Designing a minibinder against a bacterial HTH luxR-type domain-containing protein

Our target was an HTH luxR-type domain-containing protein from bacteria, and the sequence we used may be one domain of it. Domains of this family typically bind DNA. The binder was a 66-residue minibinder built from three helices.

Target sequence: MSGSEGTEPRELVRRTLAGDAAAFAELVRRFEGAALRLALRITGDRSEAEDAVQEAFLRAYRSLARFDPERPFGPWLLKIAANRALTRASRRRAERPLEEAAGVPDSAPGPESALAAQEDLARLRAAMTRLQPGERAVLSLHYEEGLPLTGVAGILGLTENAAKVRLFRARQSLLALLSAGGTR

Starting binder sequence: MADSVERLLQAPEPDSPDETARAFLRNFERIVAESRADPDTDPAHLRSDERLLAEARRLLPHYRDA

The predicted pose of the binder on its target:
């Protein structure tokens, strides 16, 4: 029978360090969903998020001997995933800053409210894409995932005060983009 | 922080775009309500939150709760 439901992550870490590769595979299985959800909120792109998660688990495996076993594994892993997702989002932004901003004016009005709803959501998503990755991350985790700001700070490796400052700046940036017609 | 990590562990895949938009507004409304109720909230942060919520509601009229 699987040990996943009853085995503490600390025990799986210990077994991995002792050479049990199946124990690390179980850690991956347990945490990959959360890591992917987190990375997707940060990158806004499924392919980049999957790559960030894969890289995060490789780094976690290679750093596992340095992991403090008195600390919870989940938060430690998710911080690695967040860092990789932010790095990838920053690289992607540097490579394609103008292509994402080059939009066609809104199409003619659609015949149904479903089309209007799609257009509204696309405007918000476009504005979110125009934000600096760290700003998008705080907004997405706080408002889309609904996480308290203290939890967002912990995942992103920020002090609470730094997270408050970033959230304030991120809100101002998003508001400016939405007020300018939401395309920039 | 343990509660935030646990919430992520229990939510395996991102919601559909419609579900995400409704969650966004619901969470935003809840967060603003909590900030209003907290006497230690910095008024500038509350005003900033309220302005963005108003704009989000204007942009997502089909996703607001009745």

Both the structures and the changes in binding described here came from a structure prediction model's view of the interface; nothing was measured at the bench.

In the starting model, the binder's first helix placed Val5, Leu8 and Leu9 among the target's Phe31, Ala34, Arg37, Gly74, Pro75 and Leu78. The loop after it ran past the target's Arg37, where the binder's Asp15 formed a salt bridge. The second helix lay against the target's His142 to Gly146, with Phe24, Phe28 and Ile31 packing there and the side chain of Asn27 hydrogen-bonding to the target's backbone. The third helix followed the target's Lys164 to Leu178. There the binder's Asp49 paired with Arg171, and Leu52 packed on Arg171, Leu174 and Leu175. The binder's C-terminal loop finished against the target's Ala116 to Leu124. Each mutant below was made from the best design so far, which at the outset was this one.

1. The first mutant was E13Y/Y63L. Its binding to the target was predicted to underperform the best design so far, which therefore stayed unchanged. The binder's Glu13, in the first loop, had made a salt bridge with the target's Arg46 and a backbone hydrogen bond to Arg37. Its Tyr63, in the last loop, had packed on the target's Ala117. The mutant's own contacts could not be modelled reliably. Leu63 lacks the aromatic ring of tyrosine and may have covered Ala117 less well, but the two mutations were not separated.

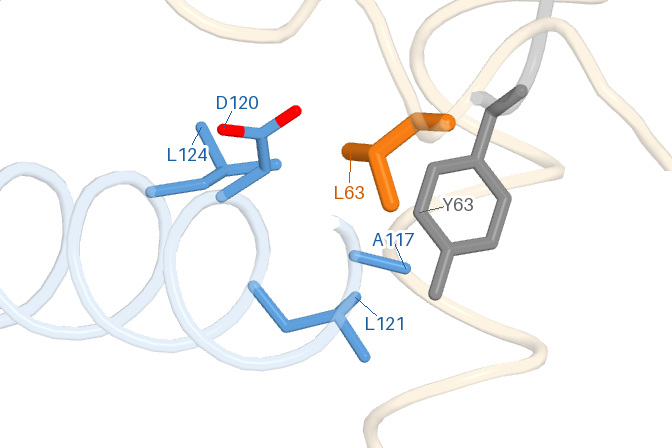
Close-up of Y63L, with the old side chain in gray, the new one in orange and the target's Ala117, Asp120, Leu121 and Leu124 in blue. Throughout, dashed lines are the polar contacts of just the one model drawn; the discussion ignores those that don't recur across predictions.

2. Next came S48D, a single mutation in the binder's third helix. S48D against the target: strongly unfavorable, by prediction, and it was not kept. Ser48 had packed on the target's Phe168 and hydrogen-bonded to Arg171 and Gln172. An acid near Arg171 might look attractive on charge alone, yet the predicted loss was large. With no dependable model of the mutant's contacts, we could not explain it.

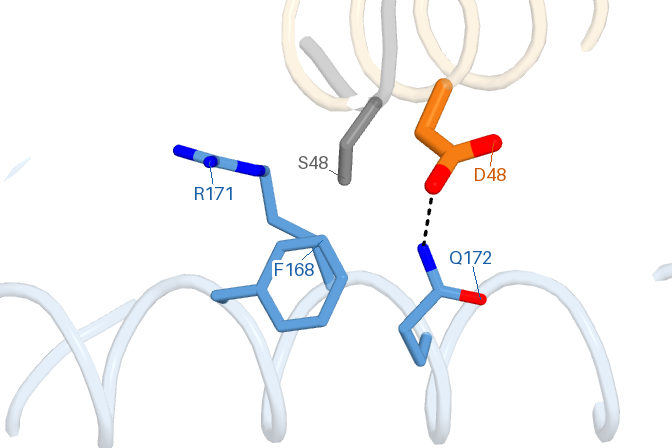
Close-up of S48D with the target's Phe168, Arg171 and Gln172.

3. The third mutant was T20N/Y63V. Its predicted affinity class was compromised, by a wide margin, so the best design so far stood. Thr20, in the binder's second helix, had packed on the target's Glu144, and Tyr63 on Ala117. The new contacts could not be placed with confidence. Valine is much smaller than tyrosine and probably offered less surface to Ala117, though T20N may have contributed too.

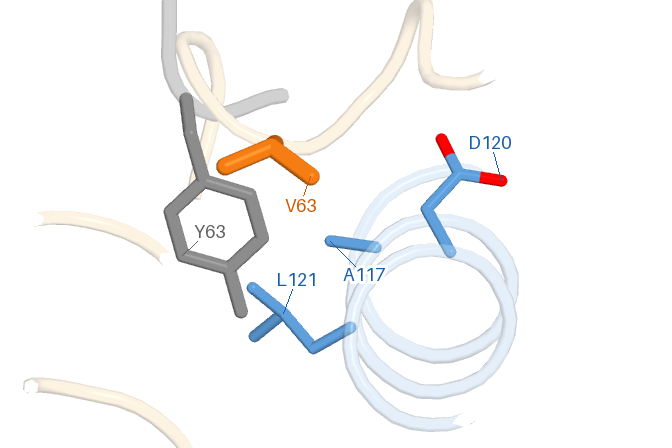
Close-up of Y63V with the target's Ala117, Asp120 and Leu121.

4. Then we had the binder carrying S48A/H62R, which was predicted to underperform the best design so far in binding the target. It was dropped. Ala48 still packed on the target's Phe168 but lost serine's hydrogen bonds to Arg171 and Gln172. In the last loop, His62 had packed on the target's Ala116 and Ala117 and hydrogen-bonded to Asp120; Arg62 only grazed the two alanines. The likely reason is lost polar contact at one or both sites.

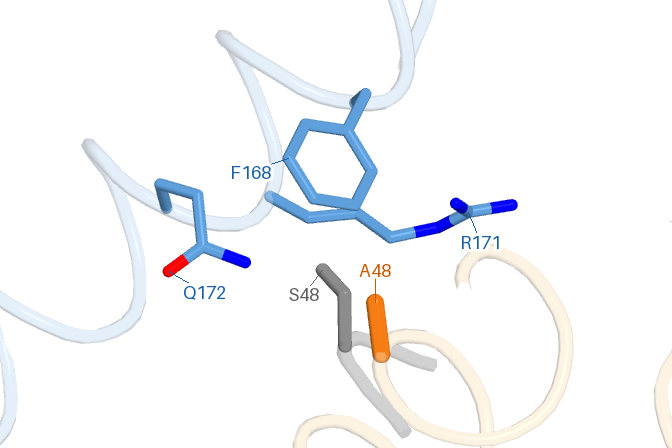
Close-up of S48A with the target's Phe168, Arg171 and Gln172.

5. We scored A11T/F28Y. The predicted verdict was a loss, and the best design so far was retained. Thr11, in the binder's first loop, kept the packing on the target's Arg37 and added a backbone hydrogen bond to it. Tyr28, in the second helix, still packed on the target's Tyr143, as Phe28 had. Elsewhere, the binder's Arg58 came close to the target's Arg123, a pairing of like charges. With the local contacts intact, the model gave no clear reason for the loss.

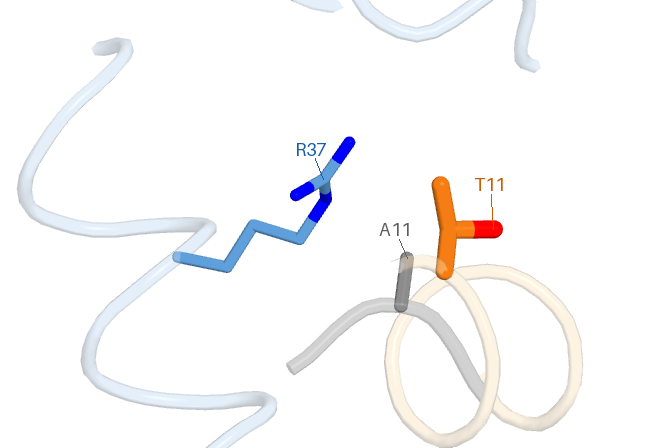
Close-up of A11T with the target's Arg37.

6. S48Y/E55Y put two tyrosines on the binder's third helix. This mutant's binding to the target was predicted to fall far below that of the best design so far, which we kept. Ser48 had touched the target's Phe168, Arg171 and Gln172, while Glu55 had packed on Leu175 and Leu178. No reliable arrangement emerged for either tyrosine. Tyrosine is far bulkier than serine, so crowding at position 48 is a plausible cause, but E55Y could share the blame.

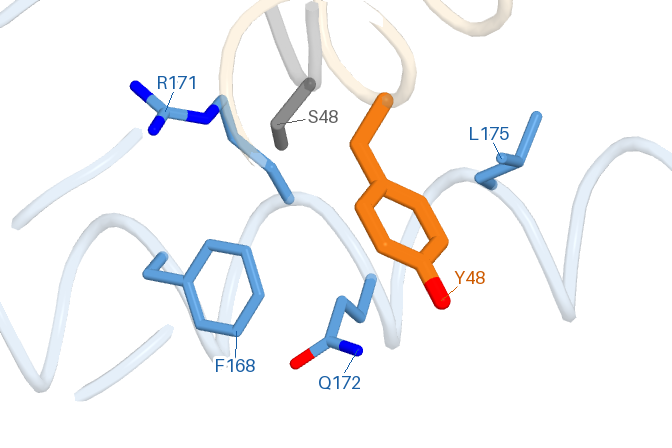
Close-up of S48Y with the target's Phe168, Arg171, Gln172 and Leu175.

7. The next mutant was E13P/F28R. E13P/F28R against the target: strongly unfavorable, by prediction, so it was set aside. Glu13 had made its salt bridge with the target's Arg46 and its backbone hydrogen bond to Arg37; Phe28 had packed on Tyr143. The mutant's contacts were too uncertain to describe. Replacing an aromatic side chain with a charged one probably weakened the packing on Tyr143, but the contribution of E13P remains unknown.

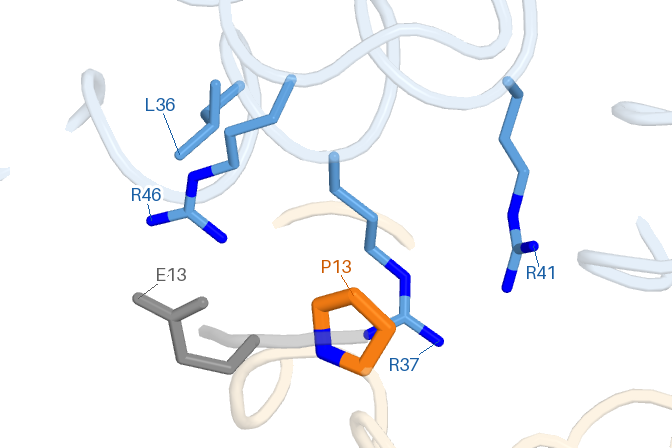
Close-up of E13P with the target's Leu36, Arg37, Arg41 and Arg46.

8. The mutant after that was S4G/E13F. Its predicted affinity class was improved, and it became the best design so far. Ser4, at the start of the binder's first helix, had packed on the target's Leu147; Gly4 scarcely reached Leu147 and Pro148. Phe13 gave up the salt bridge with the target's Arg46 and found no steady contact of its own. Nearby, Val5 gained packing on the target's Ile155 but lost Gly74 and Leu78, while Leu9 gained Gly74 and Pro75. That reshuffled nonpolar packing may explain the gain, though we cannot say which mutation drove it.

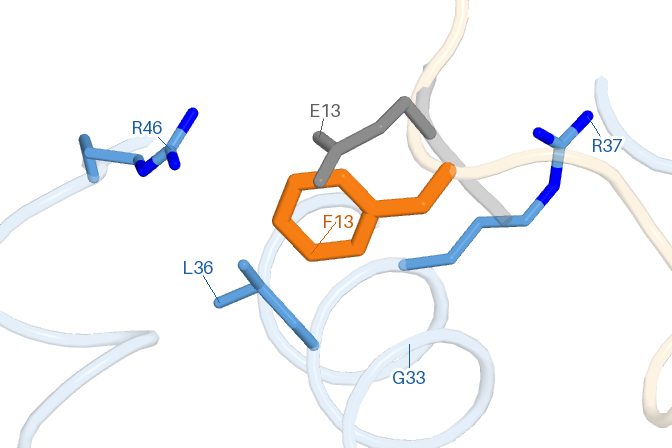
Close-up of E13F with the target's Gly33, Leu36, Arg37 and Arg46.

9. On that new background we had the binder carrying D49E/R51A, which was predicted to outperform the best design so far in binding the target. It took over that place. In the third helix, Glu49 kept the hydrogen bond to the target's Tyr143 and the packing on Arg171. Ala51 hardly met Leu175, on which Arg51 had packed. Glutamate preserves the acid while reaching further than aspartate, which may suit this site, but the pair was tested only together.

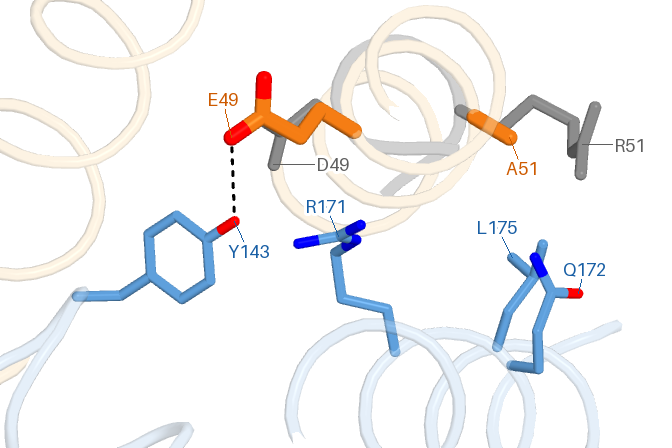
Close-up of D49E and R51A with the target's Tyr143, Arg171, Gln172 and Leu175.

10. We scored S48N alone. The predicted verdict was a gain, and the mutation was carried forward. Asn48 kept the packing on the target's Phe168 and the hydrogen bond to Arg171, and it added packing on Arg171. The hydrogen bond to Gln172 disappeared, as did those from the binder's His45 to Arg171 and from its Glu49 to Tyr143. Asparagine is larger than serine yet still polar and uncharged, which probably let it cover Arg171 better.

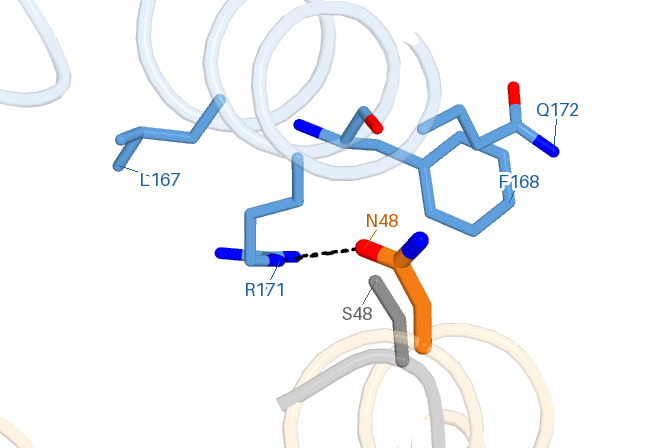
Close-up of S48N with the target's Leu167, Phe168, Arg171 and Gln172.

11. L8V/E49I changed the binder's first and third helices. This mutant's binding to the target was predicted to fall far short of the best design so far, which stayed in place. Leu8 had packed on the target's Arg37, Leu38, Leu78 and Glu145; Val8 kept Leu78 and Glu145, gained Leu147 and lost the other two. Glu49 had formed a salt bridge with Arg171, which Ile49 barely touched. An uncharged isoleucine cannot make that charge pairing, a likely part of the loss, alongside the smaller side chain at position 8.

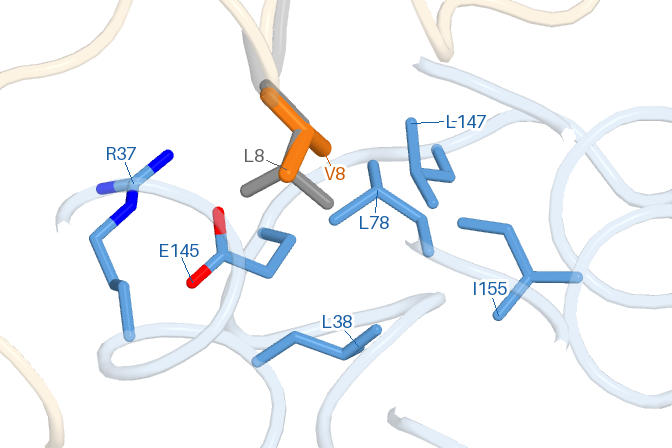
Close-up of L8V with the target's Arg37, Leu38, Leu78, Glu145, Leu147 and Ile155.

12. The following mutant was V5I/H45Y. V5I/H45Y against the target: no real effect, by prediction, so the best design so far was left alone. Ile5 kept the target's Pro75 and Ile155 and added Gly151. In the third helix, Tyr45 kept Lys164 and Phe168 and gained both packing on and a hydrogen bond to Arg171. Meanwhile, the binder's Glu49 lost its salt bridge with that same arginine. The gains and losses may simply have balanced.

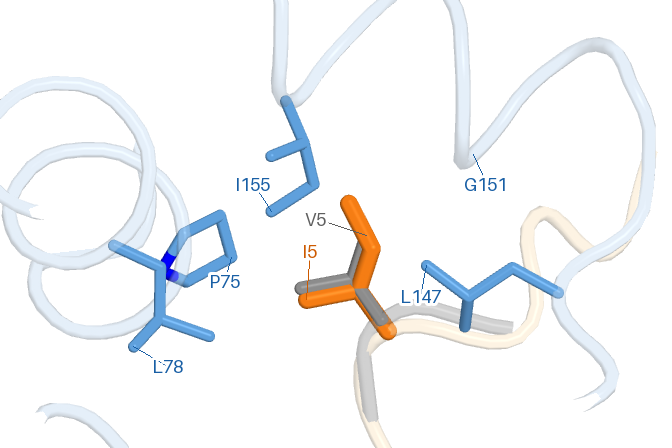
Close-up of V5I with the target's Pro75, Leu78, Leu147, Gly151 and Ile155.

13. Then came A44Q/E49D. Its predicted affinity class was badly compromised, and it was not adopted. Ala44, at the start of the third helix, had only brushed the target's Phe168, and Gln44 settled on nothing. Asp49 retained both the packing and the salt bridge with the target's Arg171. In the first loop, the backbone hydrogen bond to the target's Arg37 moved from the binder's Ala11 to its Pro12. These modest changes do not account for so large a loss.

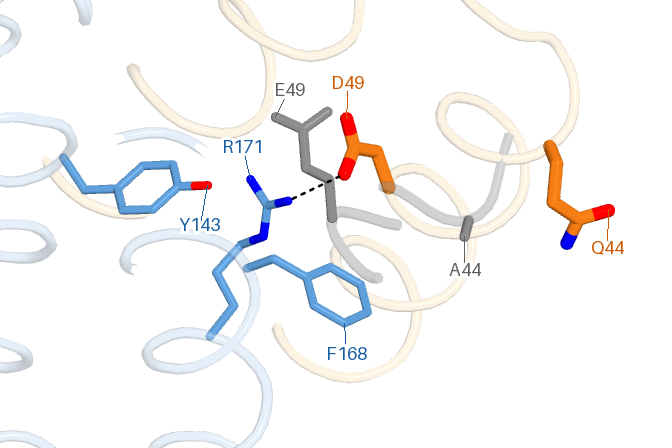
Close-up of E49D and A44Q with the target's Tyr143, Phe168 and Arg171.

14. Next was the binder carrying S35D/H45Y, which was predicted to match the best design so far in binding the target. It brought no advantage and was not carried forward. Position 35, in the second helix, had no steady target contact before or after. Tyr45 kept the target's Lys164, lost Phe168, and gained packing and a hydrogen bond at Arg171, while Glu49 again lost its salt bridge there. One polar contact with Arg171 seems to have been traded for another.

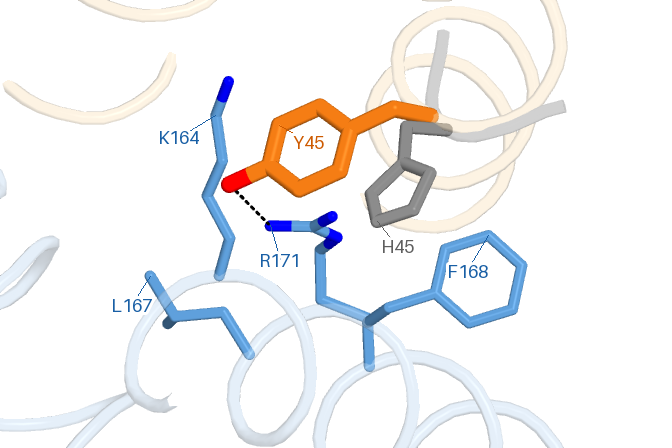
Close-up of H45Y with the target's Lys164, Leu167, Phe168 and Arg171.

15. We scored R30K/E49D. The predicted verdict was a heavy loss, so the best design so far remained in place. Arg30, in the second helix, had barely met the target's Gly146, whereas Glu49 had packed on and paired with Arg171. The mutant's contacts could not be resolved. Aspartate keeps the charge but is shorter, so it may serve this position less well; R30K was not tested separately.

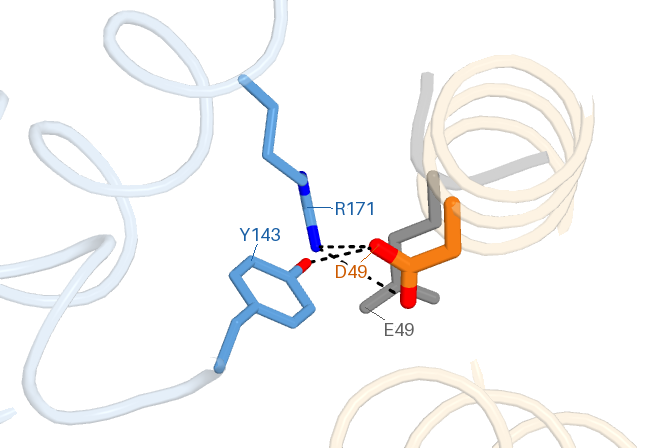
Close-up of E49D with the target's Tyr143 and Arg171.

That left the S48N mutant as the best overall, carrying S4G, E13F, S48N, D49E and R51A. It was predicted to bind far better than the starting design, and its modelled interface was confident.

Final binder sequence: MADGVERLLQAPFPDSPDETARAFLRNFERIVAESRADPDTDPAHLRNEEALLAEARRLLPHYRDA

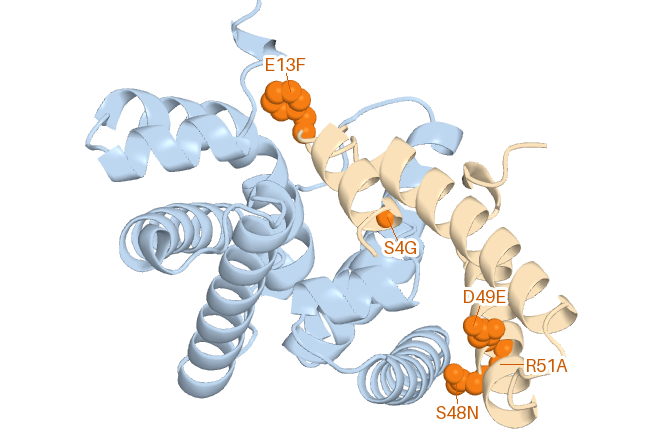
The whole final complex, with the target in pale blue, the binder in pale orange and the side chains that differ from the start as orange spheres.

So what does this target want from a binder? The predictions favor a third helix built around the target's Arg171. Position 49 should carry an acid, preferably glutamate: isoleucine and the return to aspartate appeared only in losing pairs. Position 48 favors a modest, uncharged polar side chain. Asparagine improved on serine by itself, and aspartate failed by itself; alanine and tyrosine lost in company. Position 45 seems to accept histidine or tyrosine.

Around the nonpolar patch near the target's Pro75, Leu78 and Ile155, valine or isoleucine appears to serve at position 5, and leucine looks the safer choice at position 8. Phe28, against the target's Tyr143, and Tyr63, against Ala117, are best left alone, since every pair that altered them lost. At position 13 the original salt bridge looks dispensable: phenylalanine was part of a winning pair, while tyrosine and proline were in losing ones.

Other contacts, such as Asp15 with the target's Arg37 and Leu52 with Leu174 and Leu175, persisted in the final model but were never tested by mutation. The main things to avoid are an acid at position 48, loss of the acid at position 49, and the assumption that a preserved contact guarantees preserved binding.